# Mutating a minibinder against a DCN1-like protein

The target is a DCN1-like protein.

Target sequence: MEKLKALLPRLEQELKDTAKFKDFYQFTFTFAKNPGQKGLDLEMAVAYWKLVLSGRFKFLDLWNTFLLEHHKRSIPRDTWNLLLDFGNTIADDMSNYDEEGAWPVLIDDFVEYARPVVTGGKRRNF

Starting binder sequence: PSEEERRRLEAEFDYLFRRARVVMVRLLRALESGEGSEEEIRQLYRELIQLYRRGREVYNRMRQ

Computed backbone of the complex, before any changes:
């Protein structure tokens, strides 16, 4: 992924605009899914996330690992769209995550999975 | 668009989707293996961007 960014600086320049990137990111779901399906197959979602979110989502590798272990077969559009917002707002230790917010269940589940890993195994409710 | 034009646009979008899957998988393999040449990676990426641009154009026309 770093090799791609070094080779194509013009694309990186064009996608520096937050609104343009959000539009590009959200269209990726429409373009990548099977036309007759509402959701995006997990394997394709992981592939496109690796390409479009590299360097933009700190937890990208952990997120993809979680999904593959969770055996989720299809990614809903709202989960795809909100993952960008989650990545832009979430603290490094996930301390600012609002479990009563309007996040998709899959993102709630990811945070539960990820907190021990990102905090070095410290347990808040022990 | 007419019903005939919509069917043509839908067929083209399906083709672009399938081609993009092939290109994406090859691009990621080249990037992750470290064995892809710089030229191959550029070519695959350019093709993917062209597929995106055409895909967006086709999609917008289907929605008009």
């Amino acid at each position: 992924m770093e090799k791609l960014k070094a080779l194509l600086p013009r694309l990186e320049q064009e996608l520096k605009d937050t609104a343009k990137f959000k539009d590009f990111y959200q269209f990726t779901f429409t373009f990548a899914k099977n036309p007759g399906q509402k959701g995006l197959d997990l394997e394709m979602a992981v592939a496109y996330w690796k390409l479009v979110l590299s360097g933009r989502f700190k937890f990208l590798d952990l997120w993809n690992t979680f999904l593959l272990e969770h055996h989720k077969r299809s990614i809903p559009r709202d989960t795809w769209n909100l993952l960008l917002d989650f990545g832009n707002t979430i603290a490094d230790d996930m301390s600012n995550y609002d479990e009563e917010g309007a996040w998709p269940v899959l993102i709630d589940d990811f945070v539960e999975y990820a907190r021990p890993v990102v905090t070095g195994g410290k347990r808040r409710n022990f | 668009p007419s019903e005939e034009e919509r069917r043509r646009l839908e067929a083209e979008f399906d083709y672009l989707f399938r081609r993009a899957r092939v290109v994406m998988v090859r691009l990621l393999r080249a990037l992750e293996s470290g064995e892809g040449s710089e030229e191959e990676i550029r070519q695959l990426y350019r093709e993917l961007i062209q597929l995106y641009r055409r895909g967006r154009e086709v999609y917008n026309r289907m929605r008009q």

Every structure and every effect on binding described here is a computed prediction, not a measurement.

## Step 1: Positions 24 and 42

With tryptophan in place of Met24 and isoleucine in place of Arg42, the binder comes out far behind the starting design in the prediction. Met24, on its first helix, rests against the target's Ala47, Tyr48 and Leu51, while Arg42, on its second, only grazes target Leu7. The variant cannot be placed reliably, perhaps because a rigid indole does not fit where flexible methionine does.

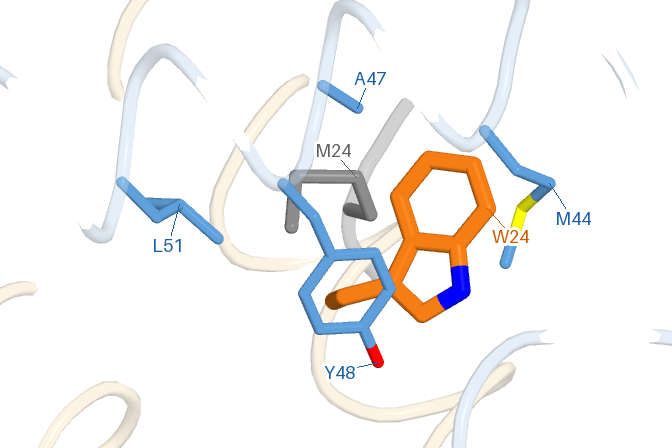
Tryptophan (orange) in place of Met24 (gray), with target Met44, Ala47, Tyr48 and Leu51 (blue). The close-ups each come from a single predicted structure, whose polar contacts are dashed; the text goes by what most predictions agree on, which may be fewer bonds.

## Step 2: Positions 24 and 32

Arginine in place of Met24 and tryptophan in place of Glu32 also leave the design far behind, with no dependable binding mode. One mutation brings charge to a largely nonpolar patch, and the other removes a salt bridge to target Lys50. Either could be responsible.

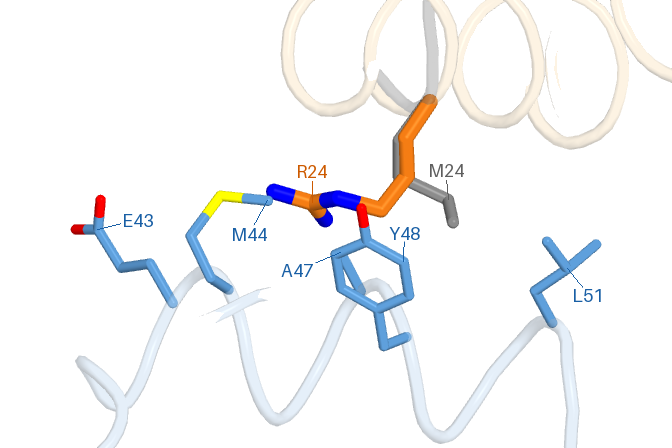
Arginine in place of Met24, overlaid on the earlier pose near target Ala47, Tyr48 and Leu51.

## Step 3: Positions 13 and 59

Threonine in place of Phe13, with tryptophan in place of Tyr59, falls far behind. In the starting design, Phe13 lies against target Phe31, and Tyr59 against target Phe27 and Thr30. The variant's placement is uncertain, but reshaping this aromatic cluster plausibly spoils its fit.

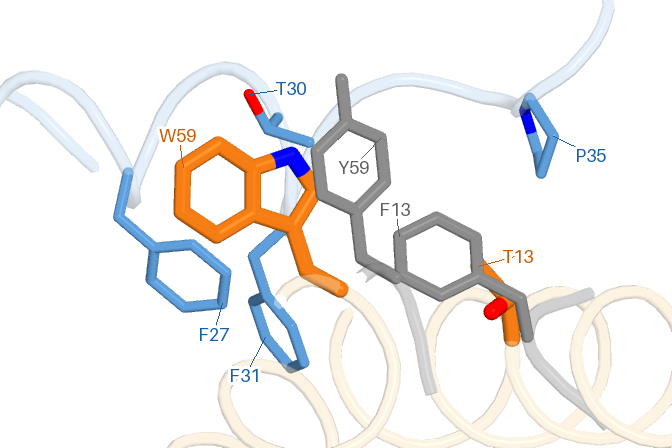
Threonine in place of Phe13 and tryptophan in place of Tyr59, with target Phe27, Thr30 and Phe31.

## Step 4: Positions 13 and 59

The prediction puts methionine in place of Phe13 and alanine in place of Tyr59 far behind. Both replacements are nonpolar, yet no convincing complex forms. Hydrophobic character alone seems insufficient beside the target's Phe27 and Phe31, where size and shape probably matter too.

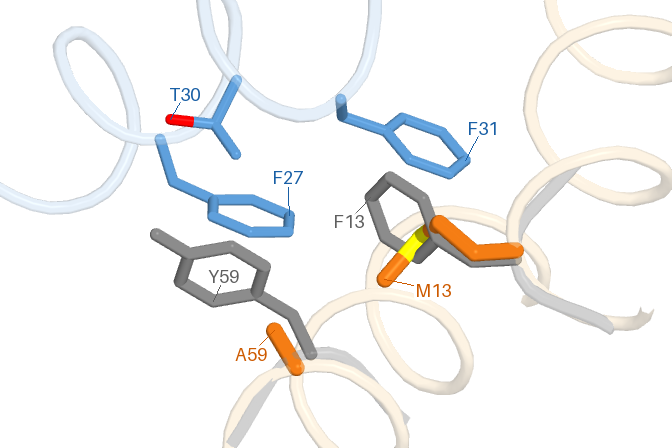
Methionine in place of Phe13 and alanine in place of Tyr59, overlaid on the earlier pose near target Phe27, Thr30 and Phe31.

## Step 5: Positions 27 and 38

With methionine in place of Leu27 and tyrosine in place of Glu38, the variant comes out behind, so the starting design stays. Tyr38 gains a contact with target Leu7, but Met27 only brushes target Leu51, which leucine packs against. Binder Arg46 also comes close to target Arg10. Looser packing and charge repulsion may outweigh the gain.

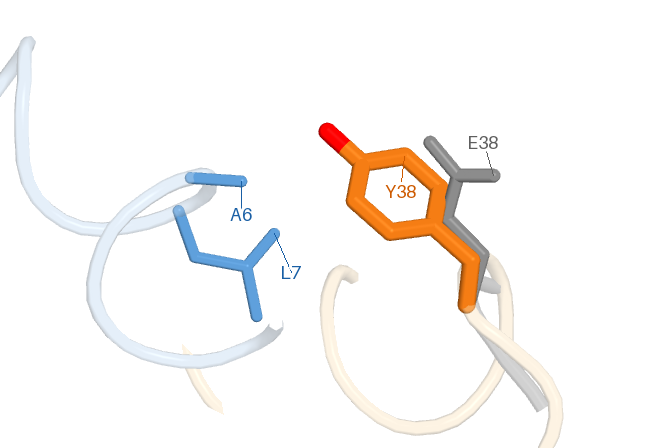
Tyrosine in place of Glu38, with target Ala6 and Leu7.

## Step 6: Positions 17 and 25

Glycine in place of Phe17, with phenylalanine in place of Val25, comes out ahead and becomes the best design so far. Position 17 gives up its packing along target Ala32 to Pro35, although binder Asp14 now meets that proline. Phe25 reaches target Met44 and Ala47, whereas valine has no lasting contact. Covering this nonpolar helix surface may be worth more than covering the loop, but the two mutations are not tested apart.

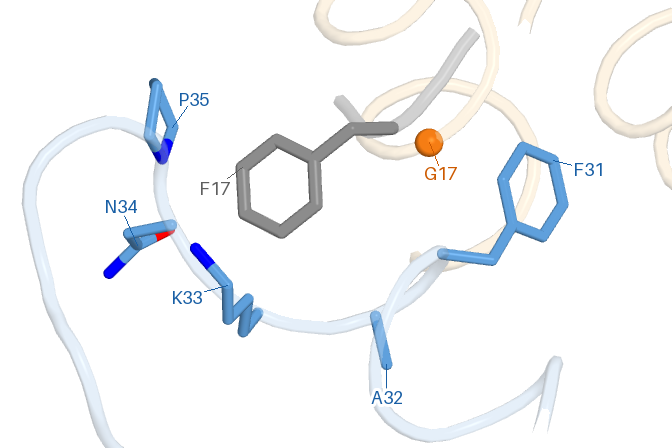
Glycine in place of Phe17, with target Phe31 through Pro35.

## Step 7: Positions 52 and 55

Phenylalanine in place of Tyr52 and isoleucine in place of Gly55 land far behind the best design so far. Tyr52 sits among the target's Phe24, Phe27, Phe31 and Tyr48 and hydrogen-bonds to its Thr28, while Gly55 skims target Phe27 and Phe31. Without a trustworthy pose, the lost hydroxyl and crowding by isoleucine are both possible causes.

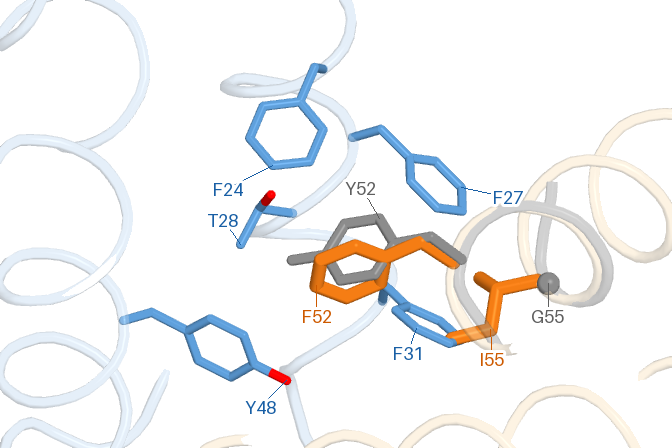
Phenylalanine in place of Tyr52 and isoleucine in place of Gly55, overlaid on the earlier pose near target Phe27, Thr28 and Phe31.

## Step 8: Positions 45 and 52

A variant with arginine in place of Tyr45 and alanine in place of Tyr52 comes out far behind and has no well-defined position on the target. Tyr45 lies on target Leu8 and Leu11, unlikely partners for a charge, and alanine presumably leaves the target's aromatic pocket unfilled.

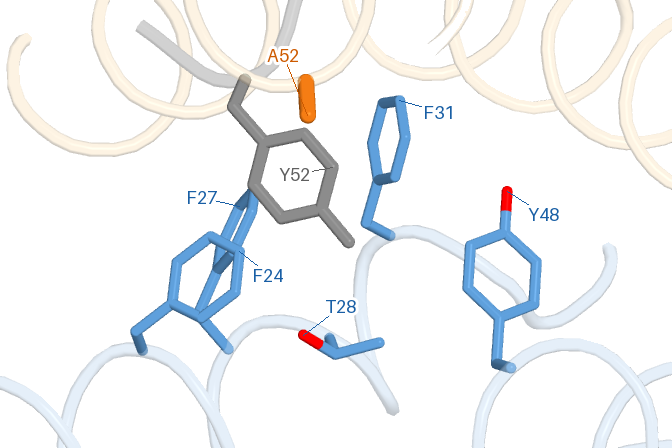
Alanine in place of Tyr52, with target Phe24, Phe27, Thr28, Phe31 and Tyr48.

## Step 9: Positions 14 and 24

Leucine in place of Asp14 and arginine in place of Met24 put the design far behind. Asp14 touches target Pro35, and Met24 touches target Ala47 and Tyr48. The new contacts cannot be assigned, but as in step 2, the cost of burying arginine is a reasonable suspect.

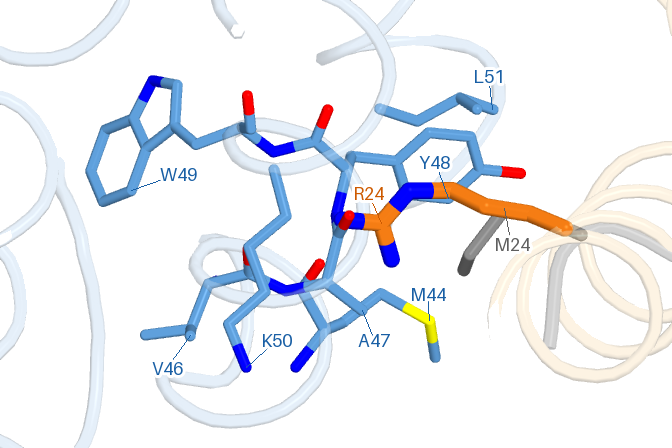
Arginine in place of Met24, overlaid on the earlier pose near target Met44, Ala47, Tyr48 and Leu51.

## Step 10: Positions 20 and 52

With serine in place of Ala20 and glutamine in place of Tyr52, the binder trails far behind in the prediction. Ser20 still touches target Phe31. Gln52 hydrogen-bonds to the target's Thr28 and the backbone of its Phe24, but does not reach its Tyr48. Hydrogen bonds may be a poor substitute for a ring in this pocket, and serine's polarity could add to the cost.

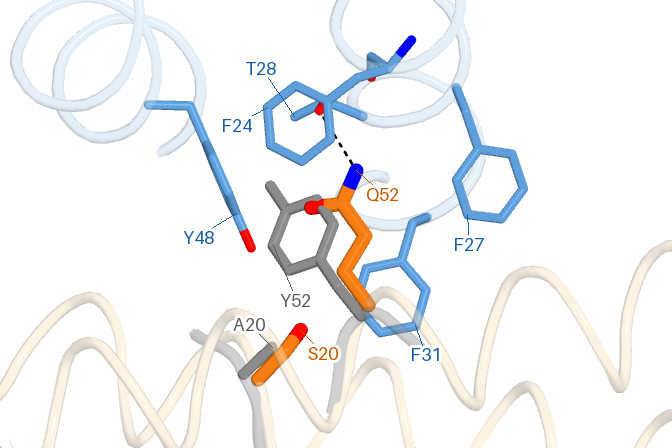
Serine in place of Ala20 and glutamine in place of Tyr52, with target Phe24, Thr28, Phe31 and Tyr48.

## Step 11: Positions 31 and 45

Isoleucine in place of Leu31 and tryptophan in place of Tyr45 bring the design out ahead, and both are carried forward. Ile31 keeps the contact with target Leu4 and adds target Met1. Where tyrosine covers the target's Leu8 and Leu11, tryptophan spans its Leu11, Glu12, Leu15 and Leu51. Binder Arg42 and Ile49 also settle against target Leu11 and Phe24, respectively. The broad indole appears to suit this leucine-rich surface, though isoleucine may share the credit.

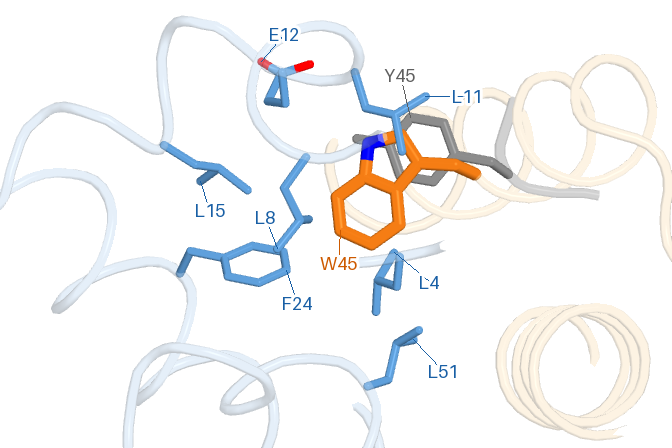
Tryptophan in place of Tyr45, with target Leu8, Leu11, Glu12, Leu15 and Leu51.

## Step 12: Positions 36 and 38

Alanine in place of Gly36, with aspartate in place of Glu38, comes out about level and is not kept. Position 36, in the binder's loop, retains its backbone hydrogen bond to target Lys3. Position 38 trades packing against target Leu7 for a salt bridge with that lysine, with no evident net benefit.

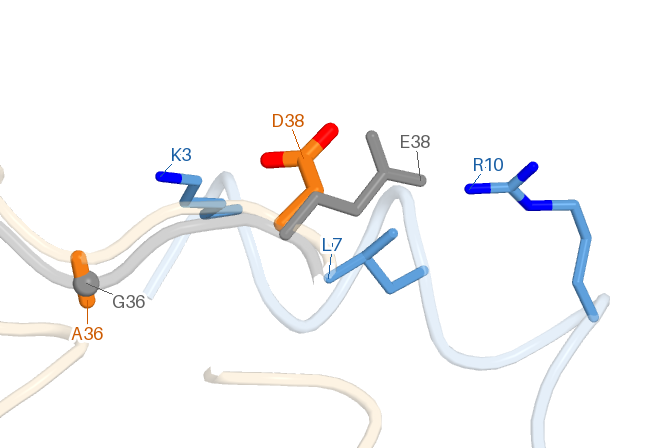
Alanine in place of Gly36 and aspartate in place of Glu38, with target Lys3, Leu7 and Arg10.

## Step 13: Positions 45 and 55

Tyrosine in place of Trp45 and isoleucine in place of Gly55 drop the design far behind, leaving no credible pose. The smaller ring may cover the target's leucines less well, and isoleucine may collide with target Phe27 and Phe31, as suspected in step 7.

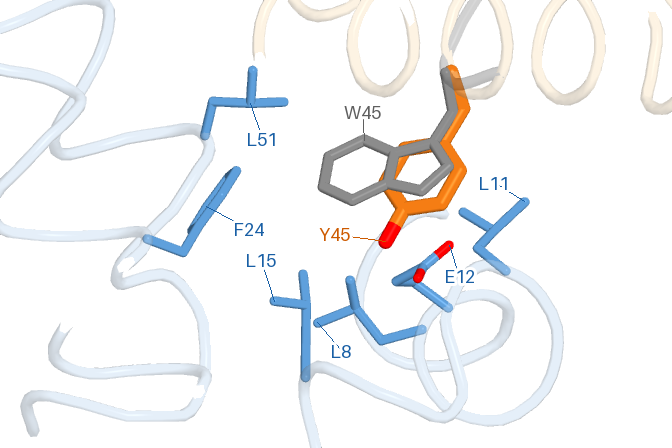
Tyrosine in place of Trp45, overlaid on the earlier pose near target Leu11, Leu15 and Leu51.

## Step 14: Positions 38 and 42

With aspartate in place of Glu38 and isoleucine in place of Arg42, the prediction is essentially unchanged, and the best design so far stands. Asp38 touches target Leu7 and Ile42 touches target Leu11, as their predecessors do. Removing the positive charge beside target Arg10 brings no visible advantage, so that repulsion may be mild.

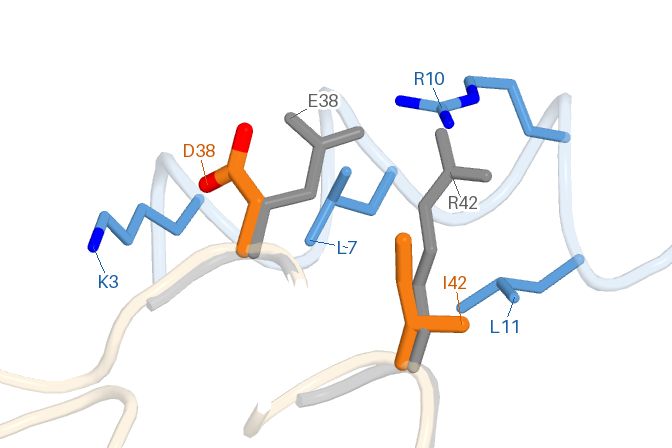
Aspartate in place of Glu38 and isoleucine in place of Arg42, with target Leu7, Arg10 and Leu11.

## Step 15: Positions 45 and 55

Tyrosine in place of Trp45, paired with alanine in place of Gly55, comes out behind. Tyr45 returns to the target's Leu8 and Leu11, leaving its Glu12, Leu15 and Leu51, and binder Leu16, Arg42 and Ile49 lose packing too. Ala55 fits against target Phe27 and Phe31. This variant differs from that of step 13 only at position 55, and its smaller setback suggests limited room there.

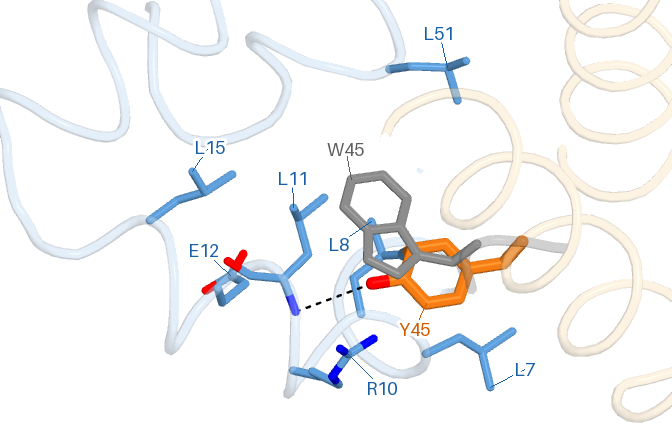
Tyrosine in place of Trp45, with target Leu8, Leu11, Glu12, Leu15 and Leu51.

## Step 16: Positions 14 and 45

Asparagine in place of Asp14 and tyrosine in place of Trp45 leave the binder behind in the prediction. Asn14 preserves the contact with target Pro35. Tyr45 lies on target Leu4, Leu8 and Leu11, and binder Arg42 and Ile49 again lose their packing. The recurring pattern points to the missing tryptophan, although that mutation is not isolated.

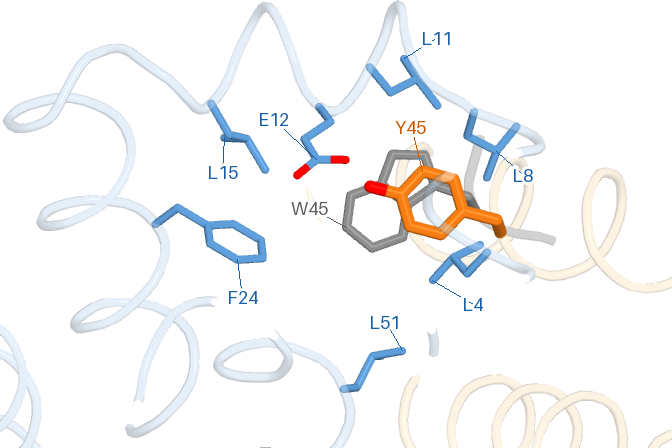
Tyrosine in place of Trp45, with target Leu4, Leu8, Leu11 and Leu15.

## Step 17: Positions 28 and 45

The design with valine in place of Leu28 and tyrosine in place of Trp45 falls far behind. The losses that accompany Tyr45 recur. In addition, Leu28 rests on target Ala47 and Lys50, whereas the shorter valine scarcely reaches the alanine, which may explain the deeper drop.

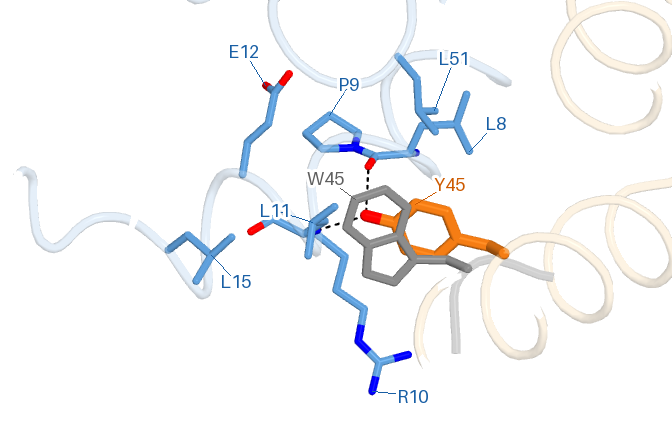
Tyrosine in place of Trp45, with target Leu8, Leu11, Leu15 and Leu51.

## Step 18: Positions 20 and 24

Valine in place of both Ala20 and Met24 comes out far behind. Local contacts do not explain this, since Val20 still meets target Phe31 and Val24 touches target Met44, Ala47, Tyr48 and Leu51. However, binder Tyr52 switches its hydrogen bond from the target's Thr28 to its Asp23, and binder Arg42 leaves target Leu11. The β-branched valines, which also suit helices less well, may shift how the binder sits.

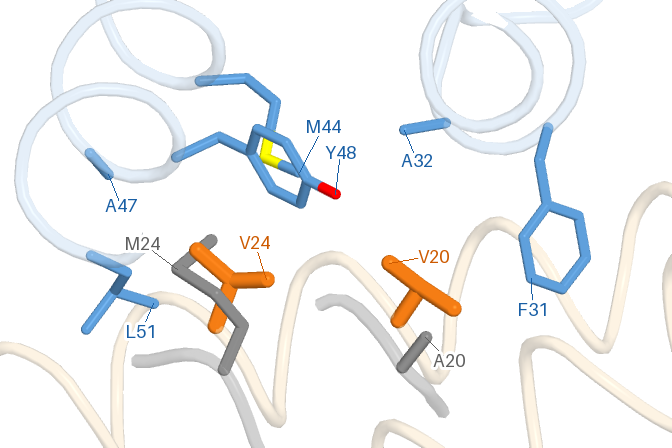
Valine in place of Ala20 and Met24, with target Phe31, Met44, Ala47, Tyr48 and Leu51.

## Step 19: Positions 13 and 21

With isoleucine in place of Phe13 and lysine in place of Arg21, the variant is far behind in the prediction. Phe13 covers target Phe27, Thr30 and Phe31, whereas isoleucine only grazes the last. Lysine keeps the contact with target Met44 but loses arginine's hydrogen bonds to the target's Asn34 and the backbone of its Ala32 and Lys33, probably because an amine cannot span them as a guanidinium does. Binder Tyr52 also slips away from target Thr28 and Phe31.

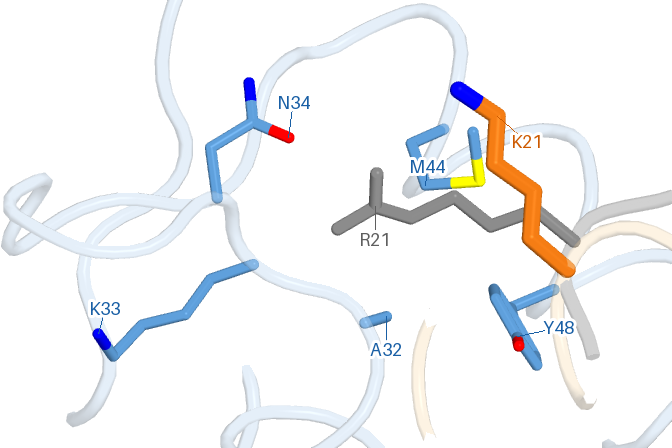
Lysine in place of Arg21, with target Ala32, Lys33, Asn34 and Met44.

## The resulting design

The best design overall comes from step 11. It has glycine in place of Phe17, phenylalanine in place of Val25, isoleucine in place of Leu31 and tryptophan in place of Tyr45. It comes out far ahead of the start, with a confidently predicted interface.

Final binder sequence: PSEEERRRLEAEFDYLGRRARVVMFRLLRAIESGEGSEEEIRQLWRELIQLYRRGREVYNRMRQ

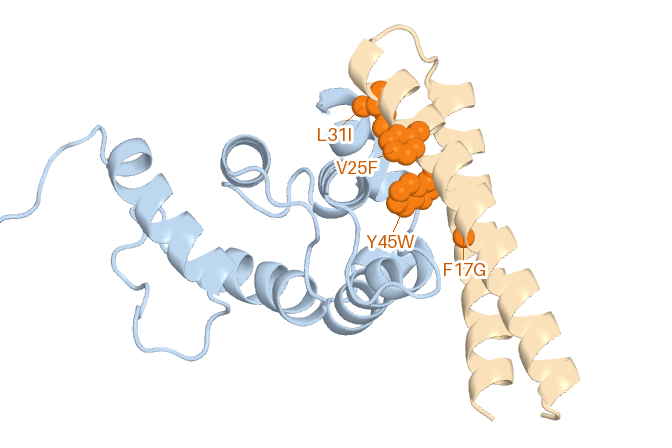
The whole final complex, with the target pale blue, the binder pale orange and the side chains that differ from the start as orange spheres.

## What this target wants from a binder

The predictions favor a broad nonpolar face on two helices, though paired mutations make each residue's role an inference. At the aromatic end, they favor binder Tyr52 in the pocket by target Thr28, with binder Phe13 and Tyr59 around target Phe27 and Phe31, and small residues at binder positions 20 and 55.

Along the target helix from Met44 to Leu51, they favor the binder's flexible Met24, aromatic Phe25 and leucines at 27 and 28. The target's leucine-rich N-terminal region is best matched by binder Trp45, accompanied by Ile31. At the rim, binder Arg21 supplies hydrogen bonds to the target's loop, and binder Glu32 and Arg56 pair with target Lys50 and Asp23. Binder positions 36, 38 and 42 tolerate some variation, and 17 can do without its ring when Phe25 is present.

The predictions disfavor binders with charge, a bulky ring or β-branching at 24, a large side chain at 55, smaller residues at 28 or 45, or no aromatic ring at 13 or 52.